A patch of exposed leucines and aromatic rings, bordered by arginine and lysine, sets a binder a double problem: covering greasy surface while leaving nearby charges with water or a partner. Here that largely helical patch lies on the RCK N-terminal domain of the potassium uptake protein TrkA from Azorhizobium caulinodans, and the binder is a nanobody. All structures and outcomes below are computed, and none has been measured.

Target sequence: AKRIIIGGGGNIGLYVAQELEKRNAAARIKVVESNRERAQAIAEGLSRSVVLHGDSLAREILDEAGVADSDTMIALTNDDRVNILSCLLAKQLGAQRILALVNEQGYAGFAHGLGIDAYV

Starting nanobody: EVQVVESGGGLVQPGGSLRLSCAASGFALSGFGNIMGWYRQAPGNQHERVAIIIFGDNTDYPDSVKGRFTISRDNAKNTGYLQMNSLKSEDTAVYYCAAFRLEPPADKYWGQGTQVTVSS

Predicted complex (target, then binder):
């Protein structure tokens, strides 16, 4: 069973969580969302995933999400800097694989130099 | 002008120790979106990442150096360090300090390198 942590519960984060739920019944998904109202709203759109209200750049929140035992951390906020930094923090905490959405192509090169799989 | 400059390389016997320094100017190493790293390149090989440090002094290392190398920084001196212990002949390389500034416009800066040679 894959344990997946998603940073960011915006449109992209919600969509990815929903698709993972549909395509992989054994996947265990947690979504970290910093906005309280959005965290509550997206929890209603997910059938099995746990939504945590918190900052994906806070060690205590990533610990609560179980990053140390996770197979993959996927950063999907709308801020490329947050995505890169939260992935690096997750890696330090024990995530096996770290993936980040980057909106600017230049960040993809930076991310790969830092050991992050980057997607535009 | 943003730059990083390495120093502290030299010849050392197997099992020995060496500390490299990376003096930064034009930006603060402790800045939230600023990442400092150490990379190395042996003749004929690609750059290998050996250490990174981000906000909150969170660090990451590949297995090849974990437990032997320690990255750190002194914010008051705006200087980063790589403490290398238990050196092996395979650690012989030119070592580069790199800074990644994530504030737009994002950019990366490399030093000119310092030679480390581990030989009997």
């Amino acid at each position: 069973a894959k344990r997946i942590i998603i940073g960011g519960g915006g449109n992209i984060g919600l969509y990815v969580a929903q698709e993972l739920e549909k395509r992989n019944a054994a996947a265990r998904i947690k979504v970290v969302e910093s906005n309280r109202e959005r965290a509550q709203a997206i929890a209603e759109g997910l059938s099995r995933s746990v939504v945590l209200h918190g900052d994906s750049l806070a060690r205590e929140i990533l610990d609560e999400a179980g990053v140390a035992d996770s197979d993959t951390m996927i950063a999907l906020t709308n801020d490329d800097r947050v995505n890169i930094l939260s992935c690096l923090l997750a890696k330090q905490l024990g995530a096996q694989r770290i993936l980040a959405l980057v909106n600017e192509q230049g960040y993809a090169g930076f991310a790969h130099g830092l050991g992050i799989d980057a997607y535009v | 002008e943003v730059q990083v400059v390495e120093s502290g390389g030299g010849l050392v016997q197997p099992g020995g120790s060496l500390r490299l320094s990376c003096a930064a100017s034009g930006f603060a190493l402790s800045g939230f979106g600023n990442i400092m790293g150490w990379y190395r390149q042996a003749p004929g090989n690609q750059h290998e990442r050996v250490a990174i440090i981000i906000f909150g002094d969170n660090t990451d290392y590949p297995d090849s150096v974990k437990g032997r190398f320690t990255i750190s920084r002194d914010n008051a001196k705006n200087t980063g360090y790589l403490q290398m212990n238990s050196l092996k002949s395979e650690d012989t390389a030119v070592y580069y300090c790199a800074a990644f500034r994530l504030e737009p416009p994002a950019d990366k800066y490399w030093g000119q390198g310092t030679q480390v040679t581990v030989s009997s």

In the starting model, the nanobody's CDR1 and CDR2 loops cover target Leu57, Leu85, Leu88 and Leu89, while CDR3 reaches target Arg81, Tyr107 and Phe110. Each variant carries edits to the parent sequence, the best nanobody so far, and only a variant that improves on it is carried forward.

The predicted effect of p.Ile54Leu with p.Leu102Ile is a large drop in target engagement. In the parent sequence, Ile54 in CDR2 rests on target Leu85, Leu88 and Leu89. Leu102 in CDR3 nestles among target Arg81, Ile84, Leu85 and Phe110, with a backbone hydrogen bond to target Tyr107. The variant cannot be placed reliably. Both edits merely move a branch, which suggests that shape matters at one or both positions.

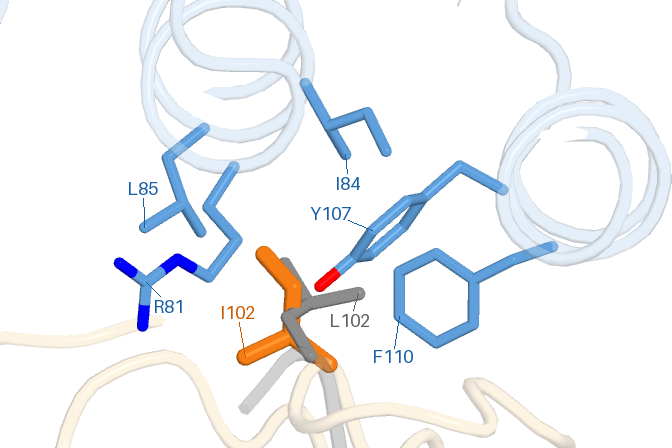
The p.Leu102Ile edit beside target Arg81, Ile84, Leu85, Tyr107 and Phe110, with the old side chain gray, the new one orange and the target blue. In every panel, a dashed line is a polar contact in that particular model; the description keeps to bonds found in a majority of the models.

Relative to the parent sequence, p.Asp60Val with p.Arg101Leu makes the modelled interaction far weaker. Asp60 in CDR2 only grazes target Lys91 and Gln92, as Arg101 in CDR3 does target Phe110, yet no dependable complex emerges once both are hydrophobic. Such marginal contacts do not explain the loss.

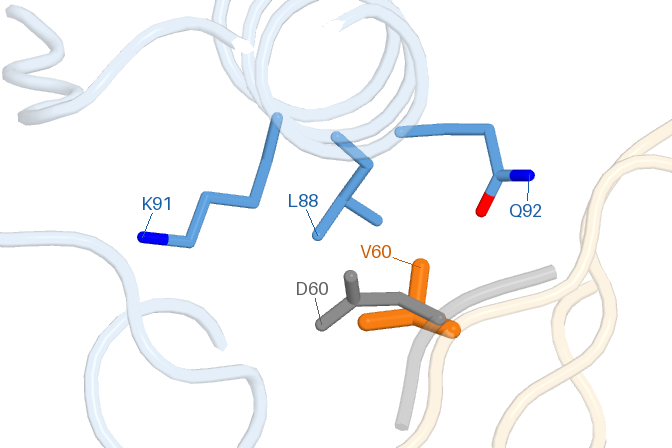
The p.Asp60Val edit near target Leu88, Lys91 and Gln92.

For p.Ala28Ile with p.Ala106Pro, the expected consequence is a gain in complex formation. Position 28 in CDR1 has no lasting target contact before or after. In CDR3, Pro106 keeps alanine's contacts with target Tyr107 and Phe110 and adds target Gly106. Its ring may add surface and steady the loop, although neither edit is tested alone. Both enter the parent sequence.

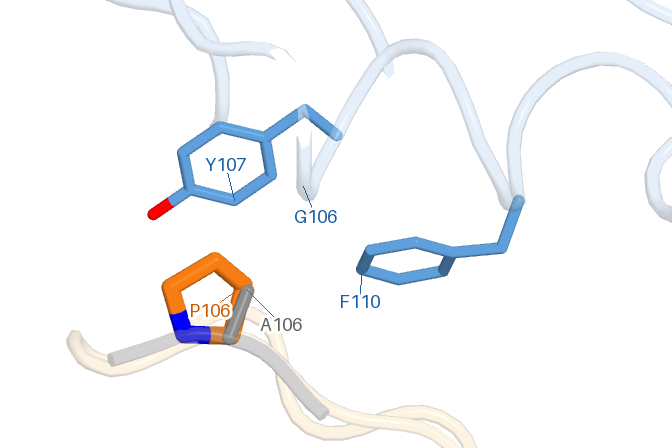
The p.Ala106Pro edit beside target Gly106, Tyr107 and Phe110.

Together, p.Phe32Gln and p.Glu103Trp make predicted binding much weaker. Phe32 in CDR1 lies against target Leu57 and Leu85, which glutamine scarcely reaches. In CDR3, Glu103 forms a salt bridge with target Arg81, whereas tryptophan leans on that arginine and target Leu85. Lost hydrophobic cover, lost charge pairing or added bulk could be responsible, and a new salt bridge from binder Asp60 to target Lys91 does not compensate.

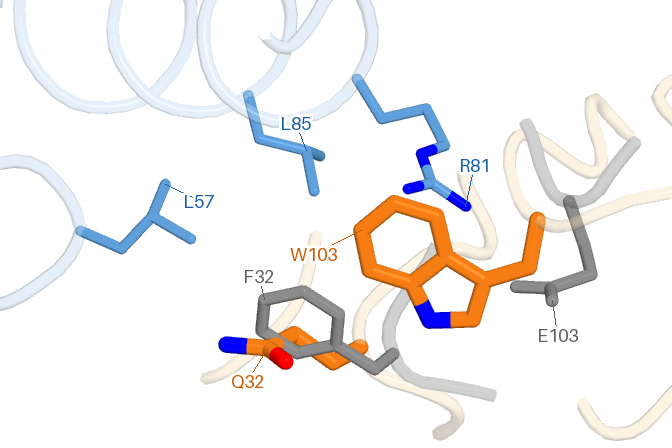
The p.Glu103Trp and p.Phe32Gln edits with target Leu57, Arg81 and Leu85.

With p.Gly31Ala, computed target engagement is comparable to that of the parent sequence. Neither residue at this CDR1 position holds a target contact. Small shifts elsewhere seem to balance out, and glycine stays.

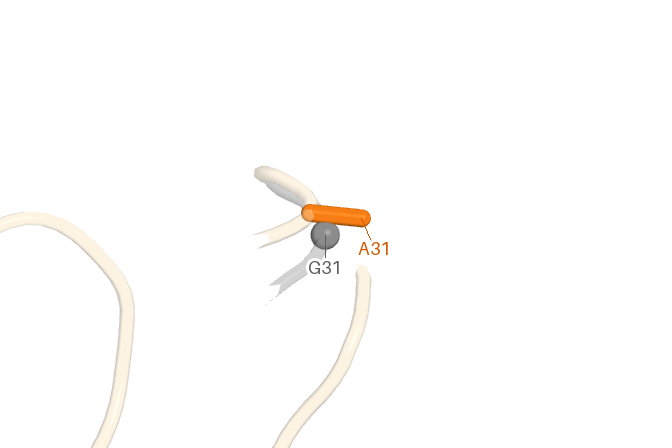
The p.Gly31Ala edit, with no target residue near enough to draw.

Relative to the parent sequence, p.Asp60Tyr with p.Glu103Gln makes the predicted interaction neither stronger nor weaker. Binder Tyr60 settles against target Lys91, which aspartate only brushes, and binder Gln103 replaces the salt bridge to target Arg81 with a hydrogen bond. A neutral partner may thus suit that arginine, unless the tyrosine masks a cost. Neither edit is kept.

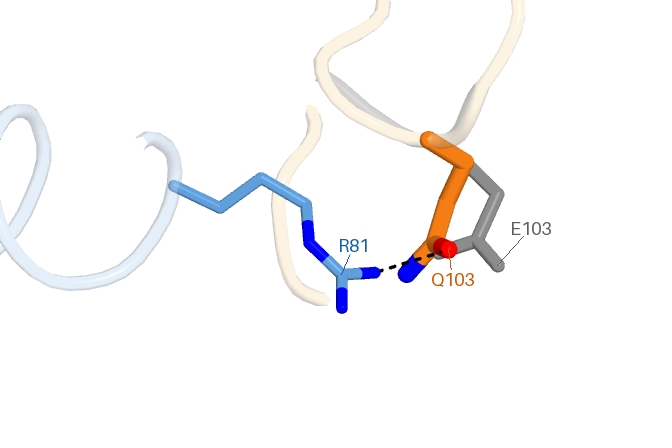
The p.Glu103Gln edit facing target Arg81.

Combining p.Glu103Asp and p.Lys108Gln brings a modelled gain in complex formation. Both CDR3 positions keep their roles: Asp103 pairs with target Arg81, and Gln108 lies against target Phe110. The contacts therefore leave the gain unexplained, though a shorter acid has less flexibility to lose, and removing lysine may help near a positively charged rim. Both edits are carried forward.

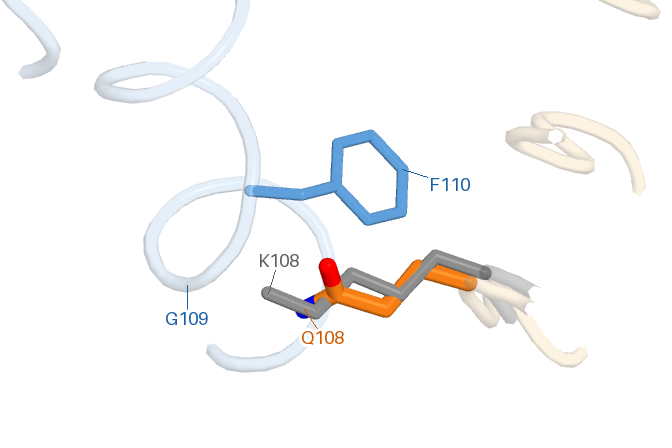
The p.Lys108Gln edit beside target Gly109 and Phe110.

The pair p.Phe100Lys and p.Leu102Glu is expected to make binding far weaker. In the parent sequence, Phe100 in CDR3 covers target Phe110 and Leu114, while binder Leu102 fills the neighbouring hydrophobic surface. The variant has no trustworthy placement, plausibly because burying charges there strips them of water with little in return.

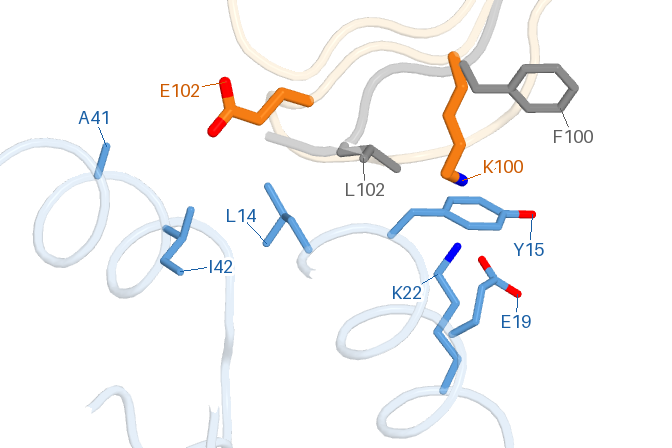
The p.Leu102Glu and p.Phe100Lys edits, with the old binder overlaid on the new pose, near target Leu14, Tyr15, Glu19 and Lys22.

The computed effect of p.Asn58His with p.Thr59Gln is sharply reduced target engagement. Asn58 in CDR2 hydrogen-bonds to target Arg59 and touches target Leu89. Histidine keeps the leucine contact but bonds to target Gln92 instead, which binder position 59 only skims in either form. Binder Ile54 also loses target Leu89, and binder Phe55 loses target Leu57, suggesting that the pair displaces the loop.

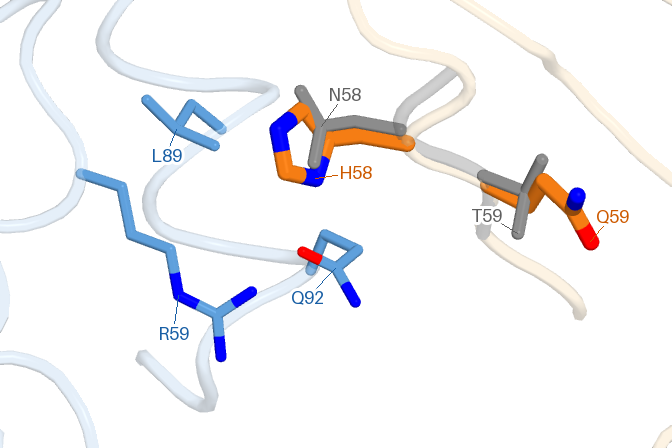
The p.Asn58His and p.Thr59Gln edits with target Arg59, Leu89 and Gln92.

Against the parent sequence, p.Asp60Ser with p.Pro106Ile leaves the modelled interaction about as strong. Binder Ser60 meets target Gln92 more fully than aspartate does, and binder Ile106 adds target Glu104 to proline's contacts. The wider contact brings no evident benefit, so neither edit is retained, but proline appears replaceable.

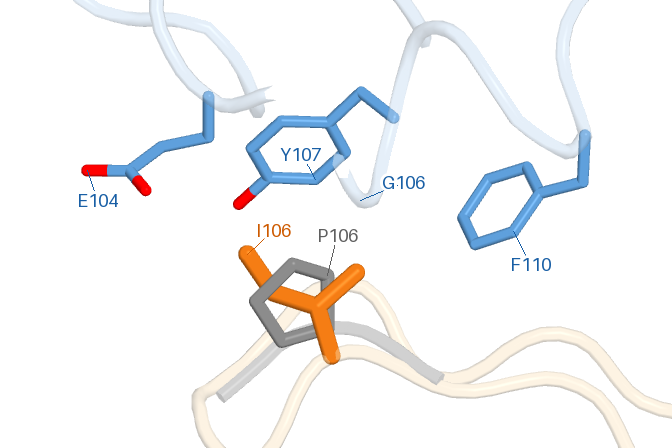
The p.Pro106Ile edit beside target Glu104, Gly106, Tyr107 and Phe110.

For p.Gly31Ala with p.Phe55Pro, the predicted consequence is a loss in complex formation. Binder position 31 still lacks a lasting contact. Phe55 in CDR2 spans target Leu57 and Leu85, but proline reaches only the latter, and binder Phe32 also slips off target Leu57. Since p.Gly31Ala alone is neutral in an earlier parent sequence, proline is the likelier cause, through its smaller surface or constrained backbone.

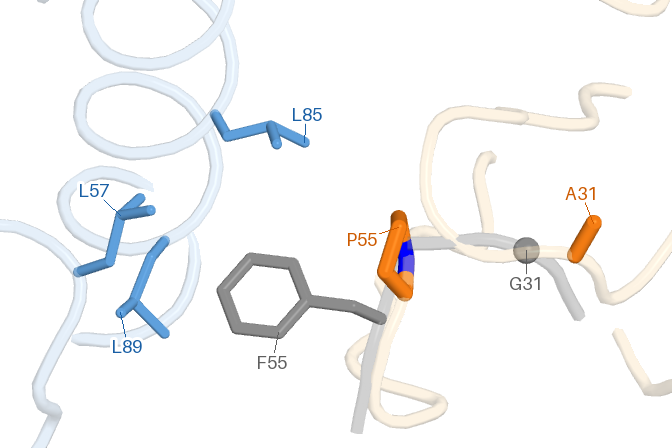
The p.Phe55Pro and p.Gly31Ala edits with target Leu57, Leu85 and Leu89.

Together, p.Leu102Ile and p.Pro106Ala make computed binding much weaker. Binder Ile102 keeps the backbone hydrogen bond but loses leucine's packing against target Ile84 and Tyr107, while binder Ala106 gives up target Gly106. Both variants containing Ile102 fare badly, hinting that branching next to the backbone fits poorly here, although neither isolates it.

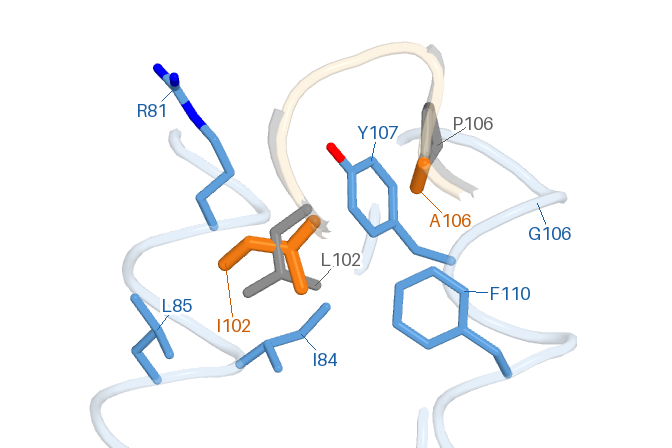
The p.Leu102Ile and p.Pro106Ala edits among target Arg81, Ile84, Leu85, Gly106, Tyr107 and Phe110.

With p.Arg101Phe and p.Gln108Val, predicted target engagement is greatly reduced. Binder position 101 barely meets target Phe110 either way, while binder Val108 loses glutamine's contact with that ring. That loss may matter, but so may Arg101, perhaps by supporting the loop, since both variants that replace it fall far behind.

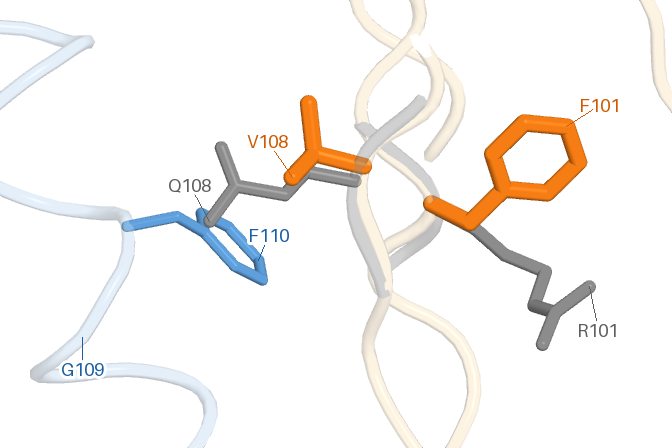
The p.Gln108Val and p.Arg101Phe edits near target Gly109 and Phe110.

Relative to the parent sequence, p.Phe55Tyr makes the modelled interaction stronger. The ring still covers target Leu57 and Leu85, and tyrosine adds a hydrogen bond to the backbone of that same Leu57. Binder Ile54 also picks up target Leu85. The hydroxyl probably supplies a polar anchor without sacrificing hydrophobic cover, and the edit is kept.

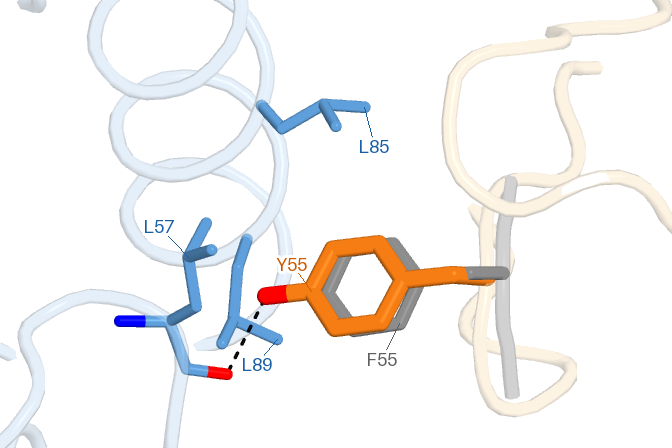
The p.Phe55Tyr edit beside target Leu57, Leu85 and Leu89.

The best design overall carries p.Ala28Ile, p.Phe55Tyr, p.Glu103Asp, p.Ala106Pro and p.Lys108Gln. Its interface is confidently modelled, and its predicted binding is far better than that of the starting nanobody.

Final nanobody: EVQVVESGGGLVQPGGSLRLSCAASGFILSGFGNIMGWYRQAPGNQHERVAIIIYGDNTDYPDSVKGRFTISRDNAKNTGYLQMNSLKSEDTAVYYCAAFRLDPPPDQYWGQGTQVTVSS

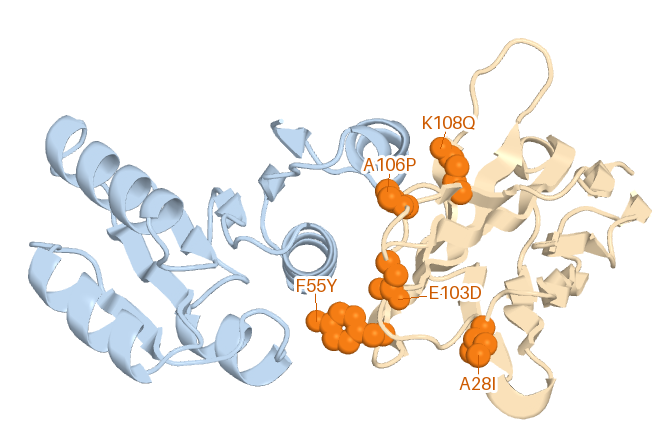
The whole final complex, with the target pale blue, the binder pale orange and the side chains that differ from the start as orange spheres.

On this target, the predictions favor a closely fitted hydrophobic core: binder Phe32, Ile35 and Ile54 over the target's leucines, with Phe100 and Leu102 around target Phe110. Around it they favor binder Tyr55 bonding to the target backbone, Asn58 facing target Arg59, and an acid or possibly an amide at 103 facing target Arg81. Proline or isoleucine suits binder position 106, and the best design has Gln108 against target Phe110. Binder position 60 appears to tolerate serine or tyrosine. On the evidence of paired edits, the predictions disfavor charged or polar residues in the core, leucine and isoleucine swaps there, proline at 55, and hydrophobic replacements for binder Arg101.